# Side-chain replacements in a minibinder against ArsD

A proline set into a helix marks this site on ArsD, a bacterial metallochaperone that delivers arsenite to an efflux transporter. Near it lie further helical residues and loops carrying threonine and cysteine.

Target sequence: MSKVSLYEPAMCCDTGVCGPGVDTELLRVSSIIQTLEKTDGVEVERFNLTGNPGAFVENAKIGELLQSKGADILPVVLLDGEIVKMAGYPSNEEFSVYTGINFSEGKKEQQANNCCSPSSGCC

Starting binder, 63 residues: SRSLRLLREVERMAEEIRRRVSDPEKIRAFEEAVEYFRREVRKGAPVELYFIVIKIIFEEFLQ

Here is the predicted structure of the unmutated complex.
């Protein structure tokens, strides 16, 4: 069982869309996370500063990094509680290494017209 | 107490967000984070790191 934890910067929604644009990197990552959520043998969790402030405090490694280095260390990825990536999202290849699932071919569905929650004005 | 002092600062930040930020989703997101902070203060939790998190959000939203 692999556990992947993603700690993300402040945002108004999970897709990172806070305006008319679409962030294709966040769409790629969201697609991978959705795949991992459906995958046996992998546990995945995702936290951002605005939606999940407690998660950043409850993990001592993350809290210490924020306290000493500030928000520029985000996003941070943990694999089984150990930091494997900072200051950037993993590539498809890196996600494949973390999880044993092949994402390296770059054939992930992207939902180009996704927006934040239905109740938000960020779309 | 120190927790109440930090809470007053967080409330002041929320007022400034409402005044200076035009994106209603950012305002709502900040206010939800503030409510989380209030709950932690009510529980008597140590809140200094929660305050750092709120301050980071505040600075990001005012850029």
């Amino acid at each position: 069982m692999s556990k992947v934890s993603l700690y993300e910067p402040a945002m108004c929604c999970d897709t990172g869309v806070c305006g008319p644009g679409v962030d294709t990197e966040l769409l790629r990552v969201s697609s991978i996370i959705q795949t991992l959520e459906k995958t046996d043998g992998v546990e995945v969790e995702r936290f951002n500063l605005t939606g999940n402030p407690g998660a950043f405090v409850e993990n001592a490694k993350i809290g210490e990094l924020l306290q000493s280095k500030g928000a520029d260390i985000l996003p941070v990825v943990l694999l089984d509680g150990e930091i494997v990536k900072m200051a950037g999202y993993p590539s498809n290849e890196e996600f494949s290494v973390y999880t044993g699932i092949n994402f390296s071919e770059g054939k992930k569905e992207q939902q180009a017209n996704n927006c934040c929650s239905p109740s938000s004005g960020c779309c | 107490s120190r927790s109440l002092r930090l809470l007053r600062e967080v409330e002041r930040m929320a007022e400034e967000i409402r005044r200076r930020v035009s994106d209603p989703e950012k305002i709502r997101a900040f206010e939800e984070a503030v409510e989380y902070f209030r709950r932690e203060v009510r529980k008597g939790a140590p809140v200094e790191l929660y305050f750092i998190v709120i301050k980071i959000i505040f600075e990001e939203f005012l850029q």

All structures here are modeled, and every effect on binding is a prediction, with nothing measured. The starting binder's third helix supplies most of the interface, reaching the target's P53, V57, L66, Q67 and T50, among others. Its second helix meets the target's C12, P53 and G54. Each design modifies the running best, and replacements always refer to binder positions.

## Design 1: L49->I

Binder L49, in the third helix, rests against the target's V57 and G63. The predicted binding call for L49->I is weaker than the running best, here the starting binder. No reliable bound arrangement emerges. Isoleucine is equally greasy but branches closer to the backbone, so shape may be the difficulty.

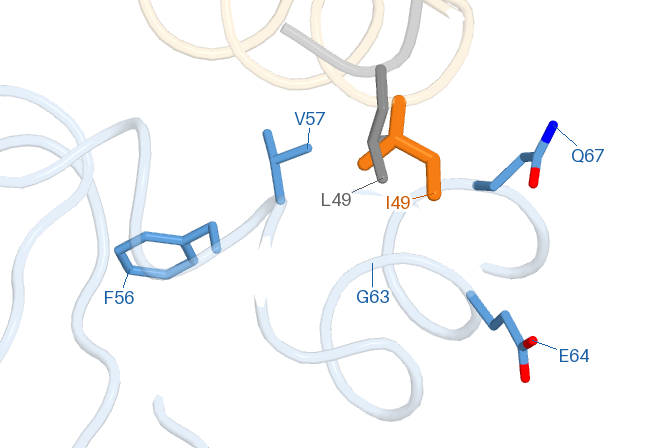
L49->I near the target's V57, G63 and Q67, with the old side chain gray, the new one orange and target residues blue. Each close-up shows one of several predicted models, with close polar atoms joined by dashes; a bond that most other predictions lack is treated as absent in the text.

## Design 2: E25->H and I52->M

Binder E25, in the second helix, touches target C12, while I52, in the third, meets target Q67. The paired change is predicted to help binding and becomes the running best.

H25 only grazes C12, but M52 spans target L66 and Q67. Binder I56 gains target A71, and binder L49 loses target G63. Methionine's flexible, nonpolar reach is a plausible benefit, though this pair does not separate the two effects.

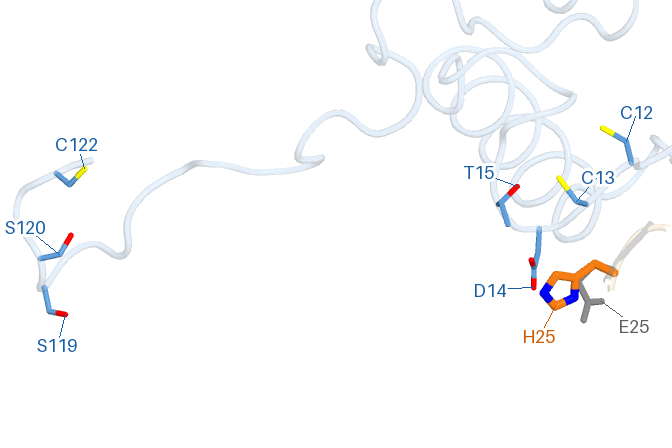
E25->H beside the target's C12, C13 and D14.

## Design 3: A29->Q and M52->Q

Binder A29, in the second helix, sits against target T50, and M52 covers target L66 and Q67. The double replacement enters as a large predicted regression from the running best. The model cannot place the binder confidently. Glutamine could crowd alanine's small space, weaken methionine's nonpolar contact, or both.

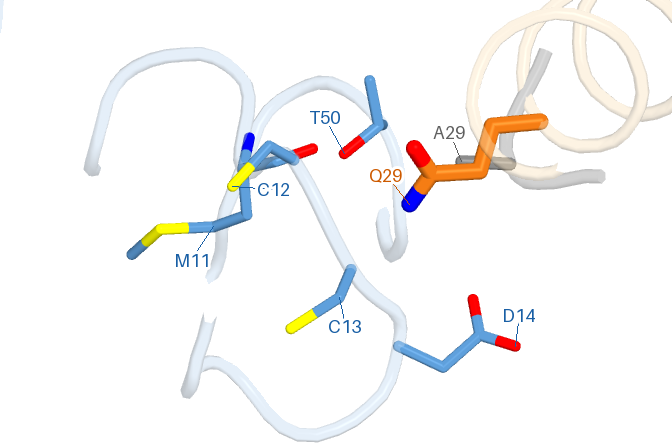
A29->Q near the target's C12 and T50.

## Design 4: K26->F and A29->D

In the binder's second helix, K26 lies against target C12 and A29 against target T50. Predicted binding is greatly weakened relative to the running best, and the docking is uncertain. A rigid ring may fit poorly beside the cysteine loop, and aspartate's charge may be costly to bury. Either could be responsible.

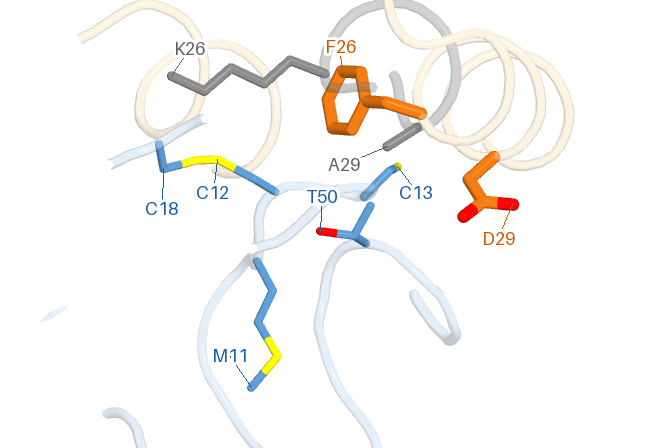
A29->D and K26->F near the target's C12, C18 and T50.

## Design 5: K26->R, L49->I and V53->L

Binder K26 contacts target C12, binder L49 contacts target V57, and binder V53 meets the target's L49 and P53. The combined change is expected to hurt binding.

R26 merely brushes target C12 and C18, I49 keeps target V57, and L53 touches the target's P53 and F56 but no longer its L49. Since L49->I is also unfavorable alone, the other replacements cannot be judged separately.

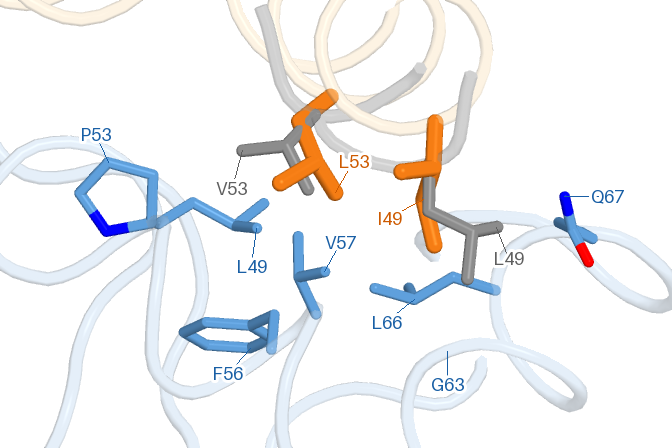
V53->L and L49->I facing the target's P53, F56 and V57.

## Design 6: H25->I, I57->V and F61->R

Binder H25 lightly touches target C12. Late in the third helix, I57 meets the target's A10, L49 and T50, and F61 meets its C12 and T50. This set is a large computed regression from the running best, with no dependable placement. Trading an aromatic ring for a charge may disrupt the loop contacts, but the three effects are entangled.

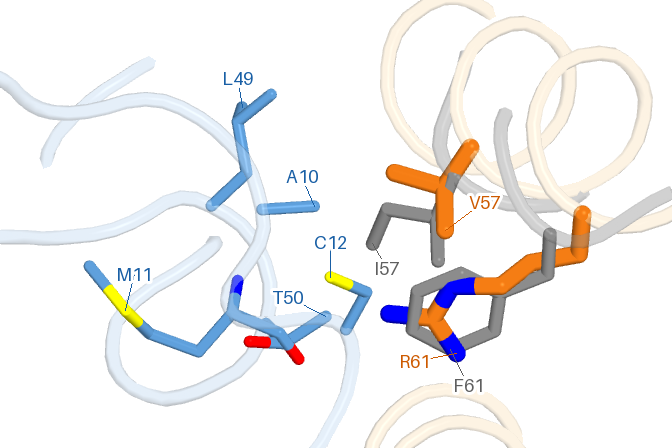
I57->V and F61->R laid onto the earlier design's pose, near the target's A10, C12 and T50.

## Design 7: M52->S

Binder M52 lies across target L66 and Q67. With serine, the predicted call is weaker binding than the running best.

S52 forms a hydrogen bond to Q67 but gives up L66, which binder I56 picks up. Binder V53 loses target L49. An exposed hydrogen bond competes with water and probably cannot repay the lost nonpolar contact.

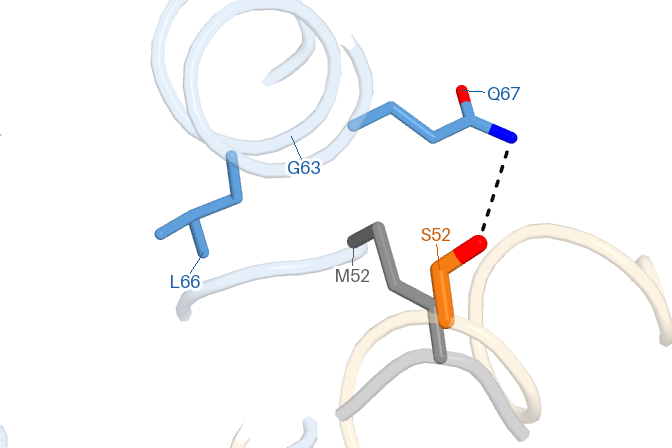
M52->S beside the target's L66 and Q67.

## Design 8: R20->K and M52->E

Binder R20, in the first helix, has no lasting target contact, whereas M52 touches target L66 and Q67. The change is predicted to hurt binding badly.

Neither K20 nor E52 engages the target consistently, although binder L49 regains target G63. Glutamate is the likelier cause, since a carboxylate is a poor partner for leucine, but it is not tested alone.

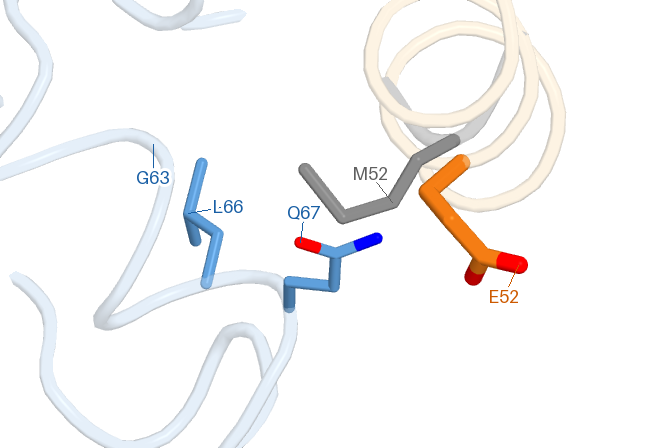
M52->E near the target's G63, L66 and Q67.

## Design 9: I57->L

Binder I57 nestles among the target's A10, L49 and T50. Leucine enters as a large predicted regression from the running best, leaving the binding geometry unresolved. The two residues are isomers, which suggests that this spot is sensitive to where the side chain carries its bulk.

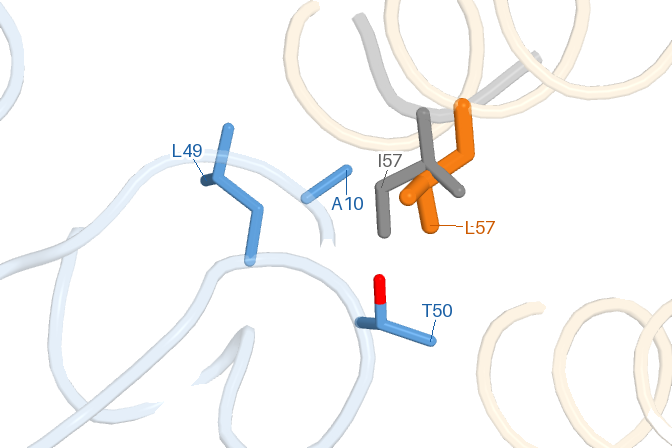
I57->L among the target's A10, L49 and T50.

## Design 10: I56->Q

Binder I56, in the third helix, touches target A71. Modeled binding with glutamine is much weaker than the running best, and no convincing complex forms. An amide probably finds little to compensate for shedding water beside the target's nonpolar L66 and A71.

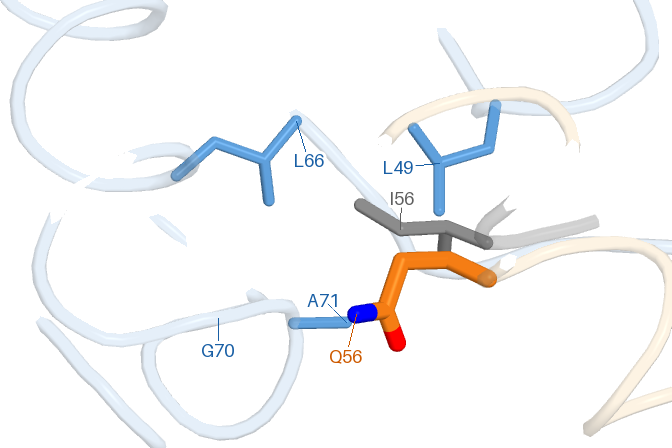
I56->Q near the target's L66, G70 and A71.

## Design 11: F61->L

Binder F61 leans on target C12 and T50. The F61->L change is predicted to hurt binding.

L61 holds no persistent contact, and the binder shifts, bringing its E60 against target A10 and taking its V53 away from target L49. Leucine seems to lack the reach and breadth of the ring.

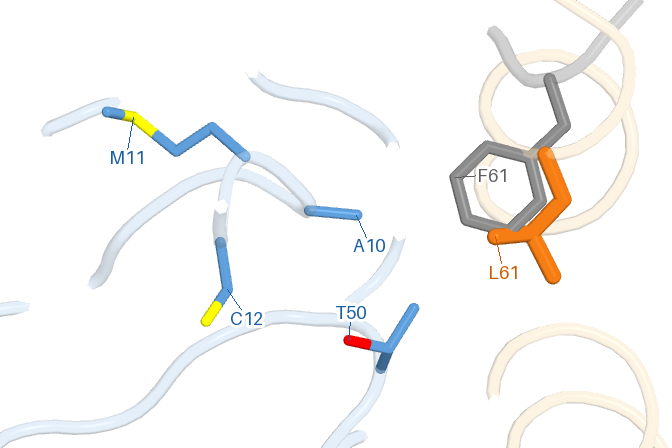
F61->L beside the target's A10, C12 and T50.

## Design 12: Y50->L

Binder Y50, in the third helix, contacts target V57. Leucine enters as a large predicted improvement and is carried forward in the new running best.

L50 keeps V57 and adds target P53. A smaller aliphatic side chain may settle against the proline ring and valine more closely than tyrosine can, with no hydroxyl to accommodate.

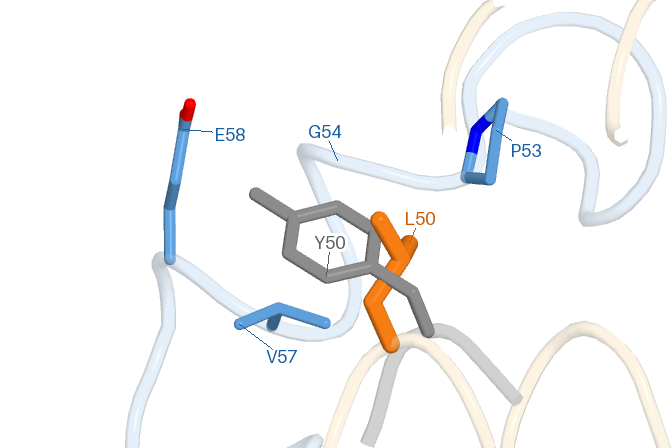
Y50->L facing the target's P53 and V57.

## Design 13: H25->E

In the current model, binder H25 touches C123 at the target's C-terminus. With glutamate restored, the predicted call is essentially unchanged, so the running best keeps histidine.

E25 returns to target C12. The position appears to accept either residue, which hints that M52 supplies the gain in design 2, although the background now differs.

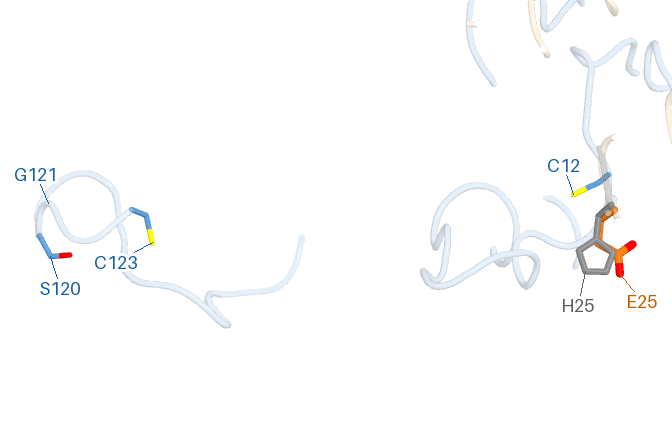
H25->E near the target's C12 and C123.

## Design 14: Y36->R, L49->M and F61->L

Binder Y36, in the second helix, covers target P53 and G54. Binder L49 meets target V57, and F61 now meets target A10 and T50. The triple change is expected to hurt binding severely.

The binder moves. R36 keeps P53 and hydrogen-bonds to the backbone of target G51, M49 touches target V57 and G63, and L61 touches target M11. Losing both aromatic rings may outweigh these contacts, and F61->L is already unfavorable alone.

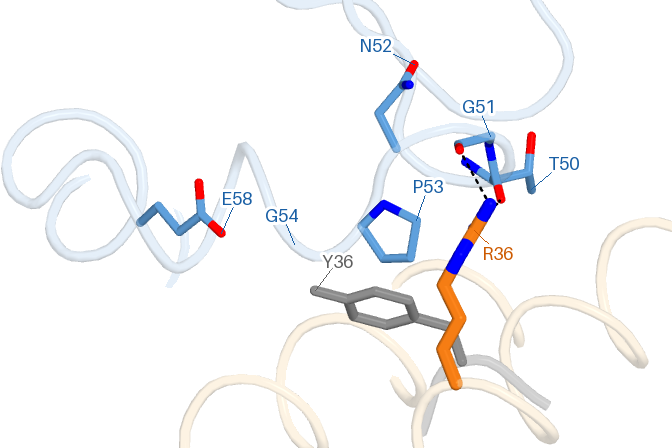
Y36->R near the target's G51, P53 and G54.

## Design 15: E40->Q

Binder E40, in the second helix, makes no regular contact with ArsD. Glutamine registers as no appreciable predicted change from the running best and is not kept. Q40 also stays clear of the target, so the charge here probably matters little.

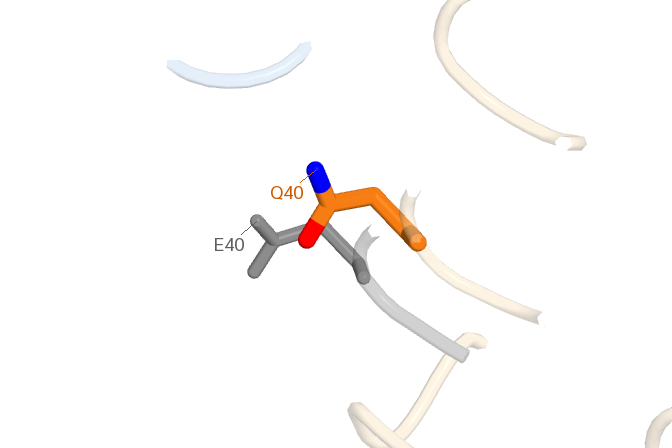
E40->Q, with no target residue close enough to be drawn.

## Design 16: M52->L and I57->L

Binder M52 touches the target's L66 and Q67, and I57 touches the target's L49 and T50. The computed call is binding far weaker than the running best.

Both leucines retain those partners, while binder Y36 loses target P53. The contacts explain little of so large a drop. Design 9 makes I57->L the leading suspect, without clearing M52->L.

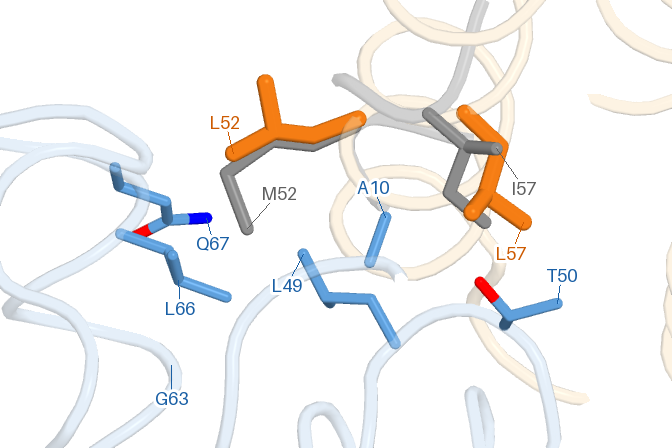
I57->L and M52->L near the target's L49, T50, L66 and Q67.

## Design 17: I56->R

Binder I56 now only skims the target's L49, L66 and A71. The I56->R change is predicted to hurt binding greatly.

R56 touches A71 and hydrogen-bonds to the L66 backbone, but binder M52 loses both target L66 and Q67. Arginine may displace its neighbor and, like glutamine, seems too polar for this patch.

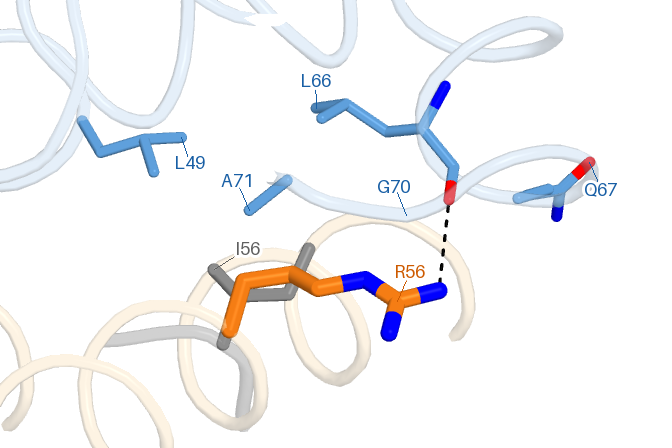
I56->R beside the target's L66, Q67 and A71.

## Design 18: Y36->L

Binder Y36 lies over target P53 and G54. Leucine enters as a large modeled regression from the running best.

L36 makes only faint contact with G54, and binder L50 loses target P53, while binder E60 gains target A10. Proline and glycine offer a surface well suited to a flat ring, which neither leucine nor arginine is likely to reproduce.

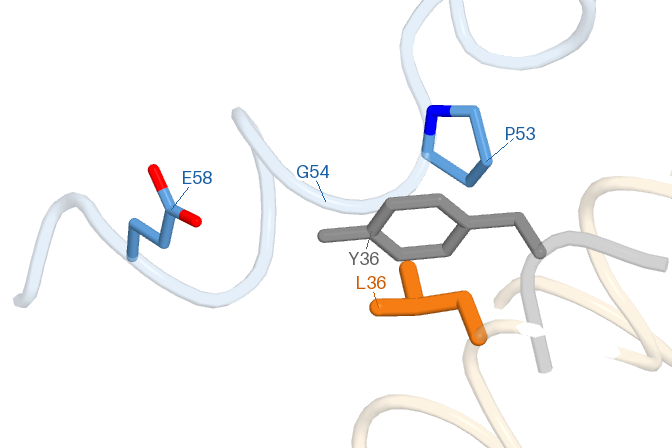
Y36->L near the target's P53 and G54.

## Design 19: I56->F, I57->S and E60->Q

Along the binder's third helix, I56 grazes the target's L49, L66 and A71, I57 meets the target's L49 and T50, and E60 has no stable partner. The predicted call is improved binding, making this the running best.

F56 spreads over the target's L66, G70 and A71. S57 keeps target L49 and hydrogen-bonds to T50, while Q60 touches target A10 and hydrogen-bonds to its backbone. Binder V53 gains target F56, and binder I54 gains target P53. A broader nonpolar contact and a smaller neighbor may let the helix seat better, but no single replacement can take the credit.

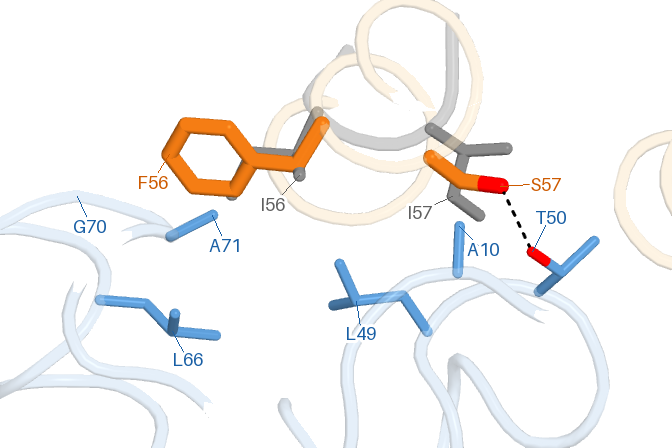
I57->S and I56->F among the target's L49, T50, L66, G70 and A71.

## The overall best

Design 19 is the overall best, with a confidently modeled interface and predicted binding far better than the start. It carries E25->H, Y50->L, I52->M, I56->F, I57->S and E60->Q.

Final sequence: SRSLRLLREVERMAEEIRRRVSDPHKIRAFEEAVEYFRREVRKGAPVELLFMVIKFSFEQFLQ

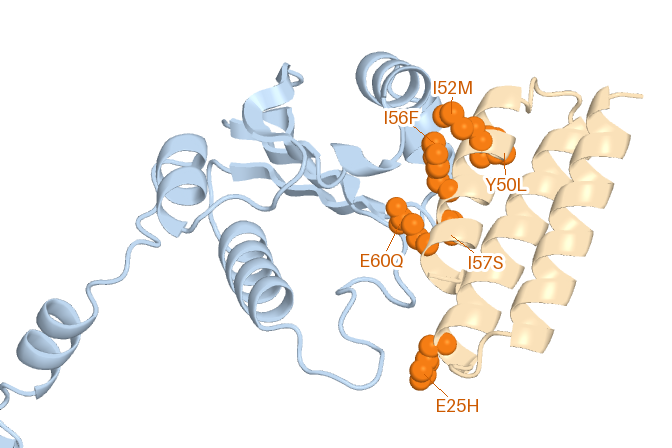
The final complex, with the target pale blue, the binder pale orange and side chains that differ from the start as orange spheres.

## What ArsD wants from a binder

The predictions favor nonpolar coverage around the target's P53 and V57. Binder Y36 supplies a ring over P53 and G54, L50 supplies the clearest single gain, and binder L49, V53 and I54 complete the patch. Toward the target's L66, Q67 and A71, they favor methionine at binder position 52 and a hydrophobic residue at 56, phenylalanine in the best combination.

At the target's A10, M11 and T50, the models favor keeping binder F61. Binder S57 and Q60 add hydrogen bonds there, though they are supported only together with binder F56. Binder A29 is best left small on present evidence, since both larger polar replacements occur in designs with much weaker predicted binding. Binder positions 25 and 40 tolerate the modest exchanges tested alone.

The predictions disfavor polar or charged side chains at binder positions 52 and 56, even when they form a hydrogen bond. They also disfavor isoleucine at 49 and leucine at 36, 57 or 61, so hydrophobic residues need to be matched to this site by shape.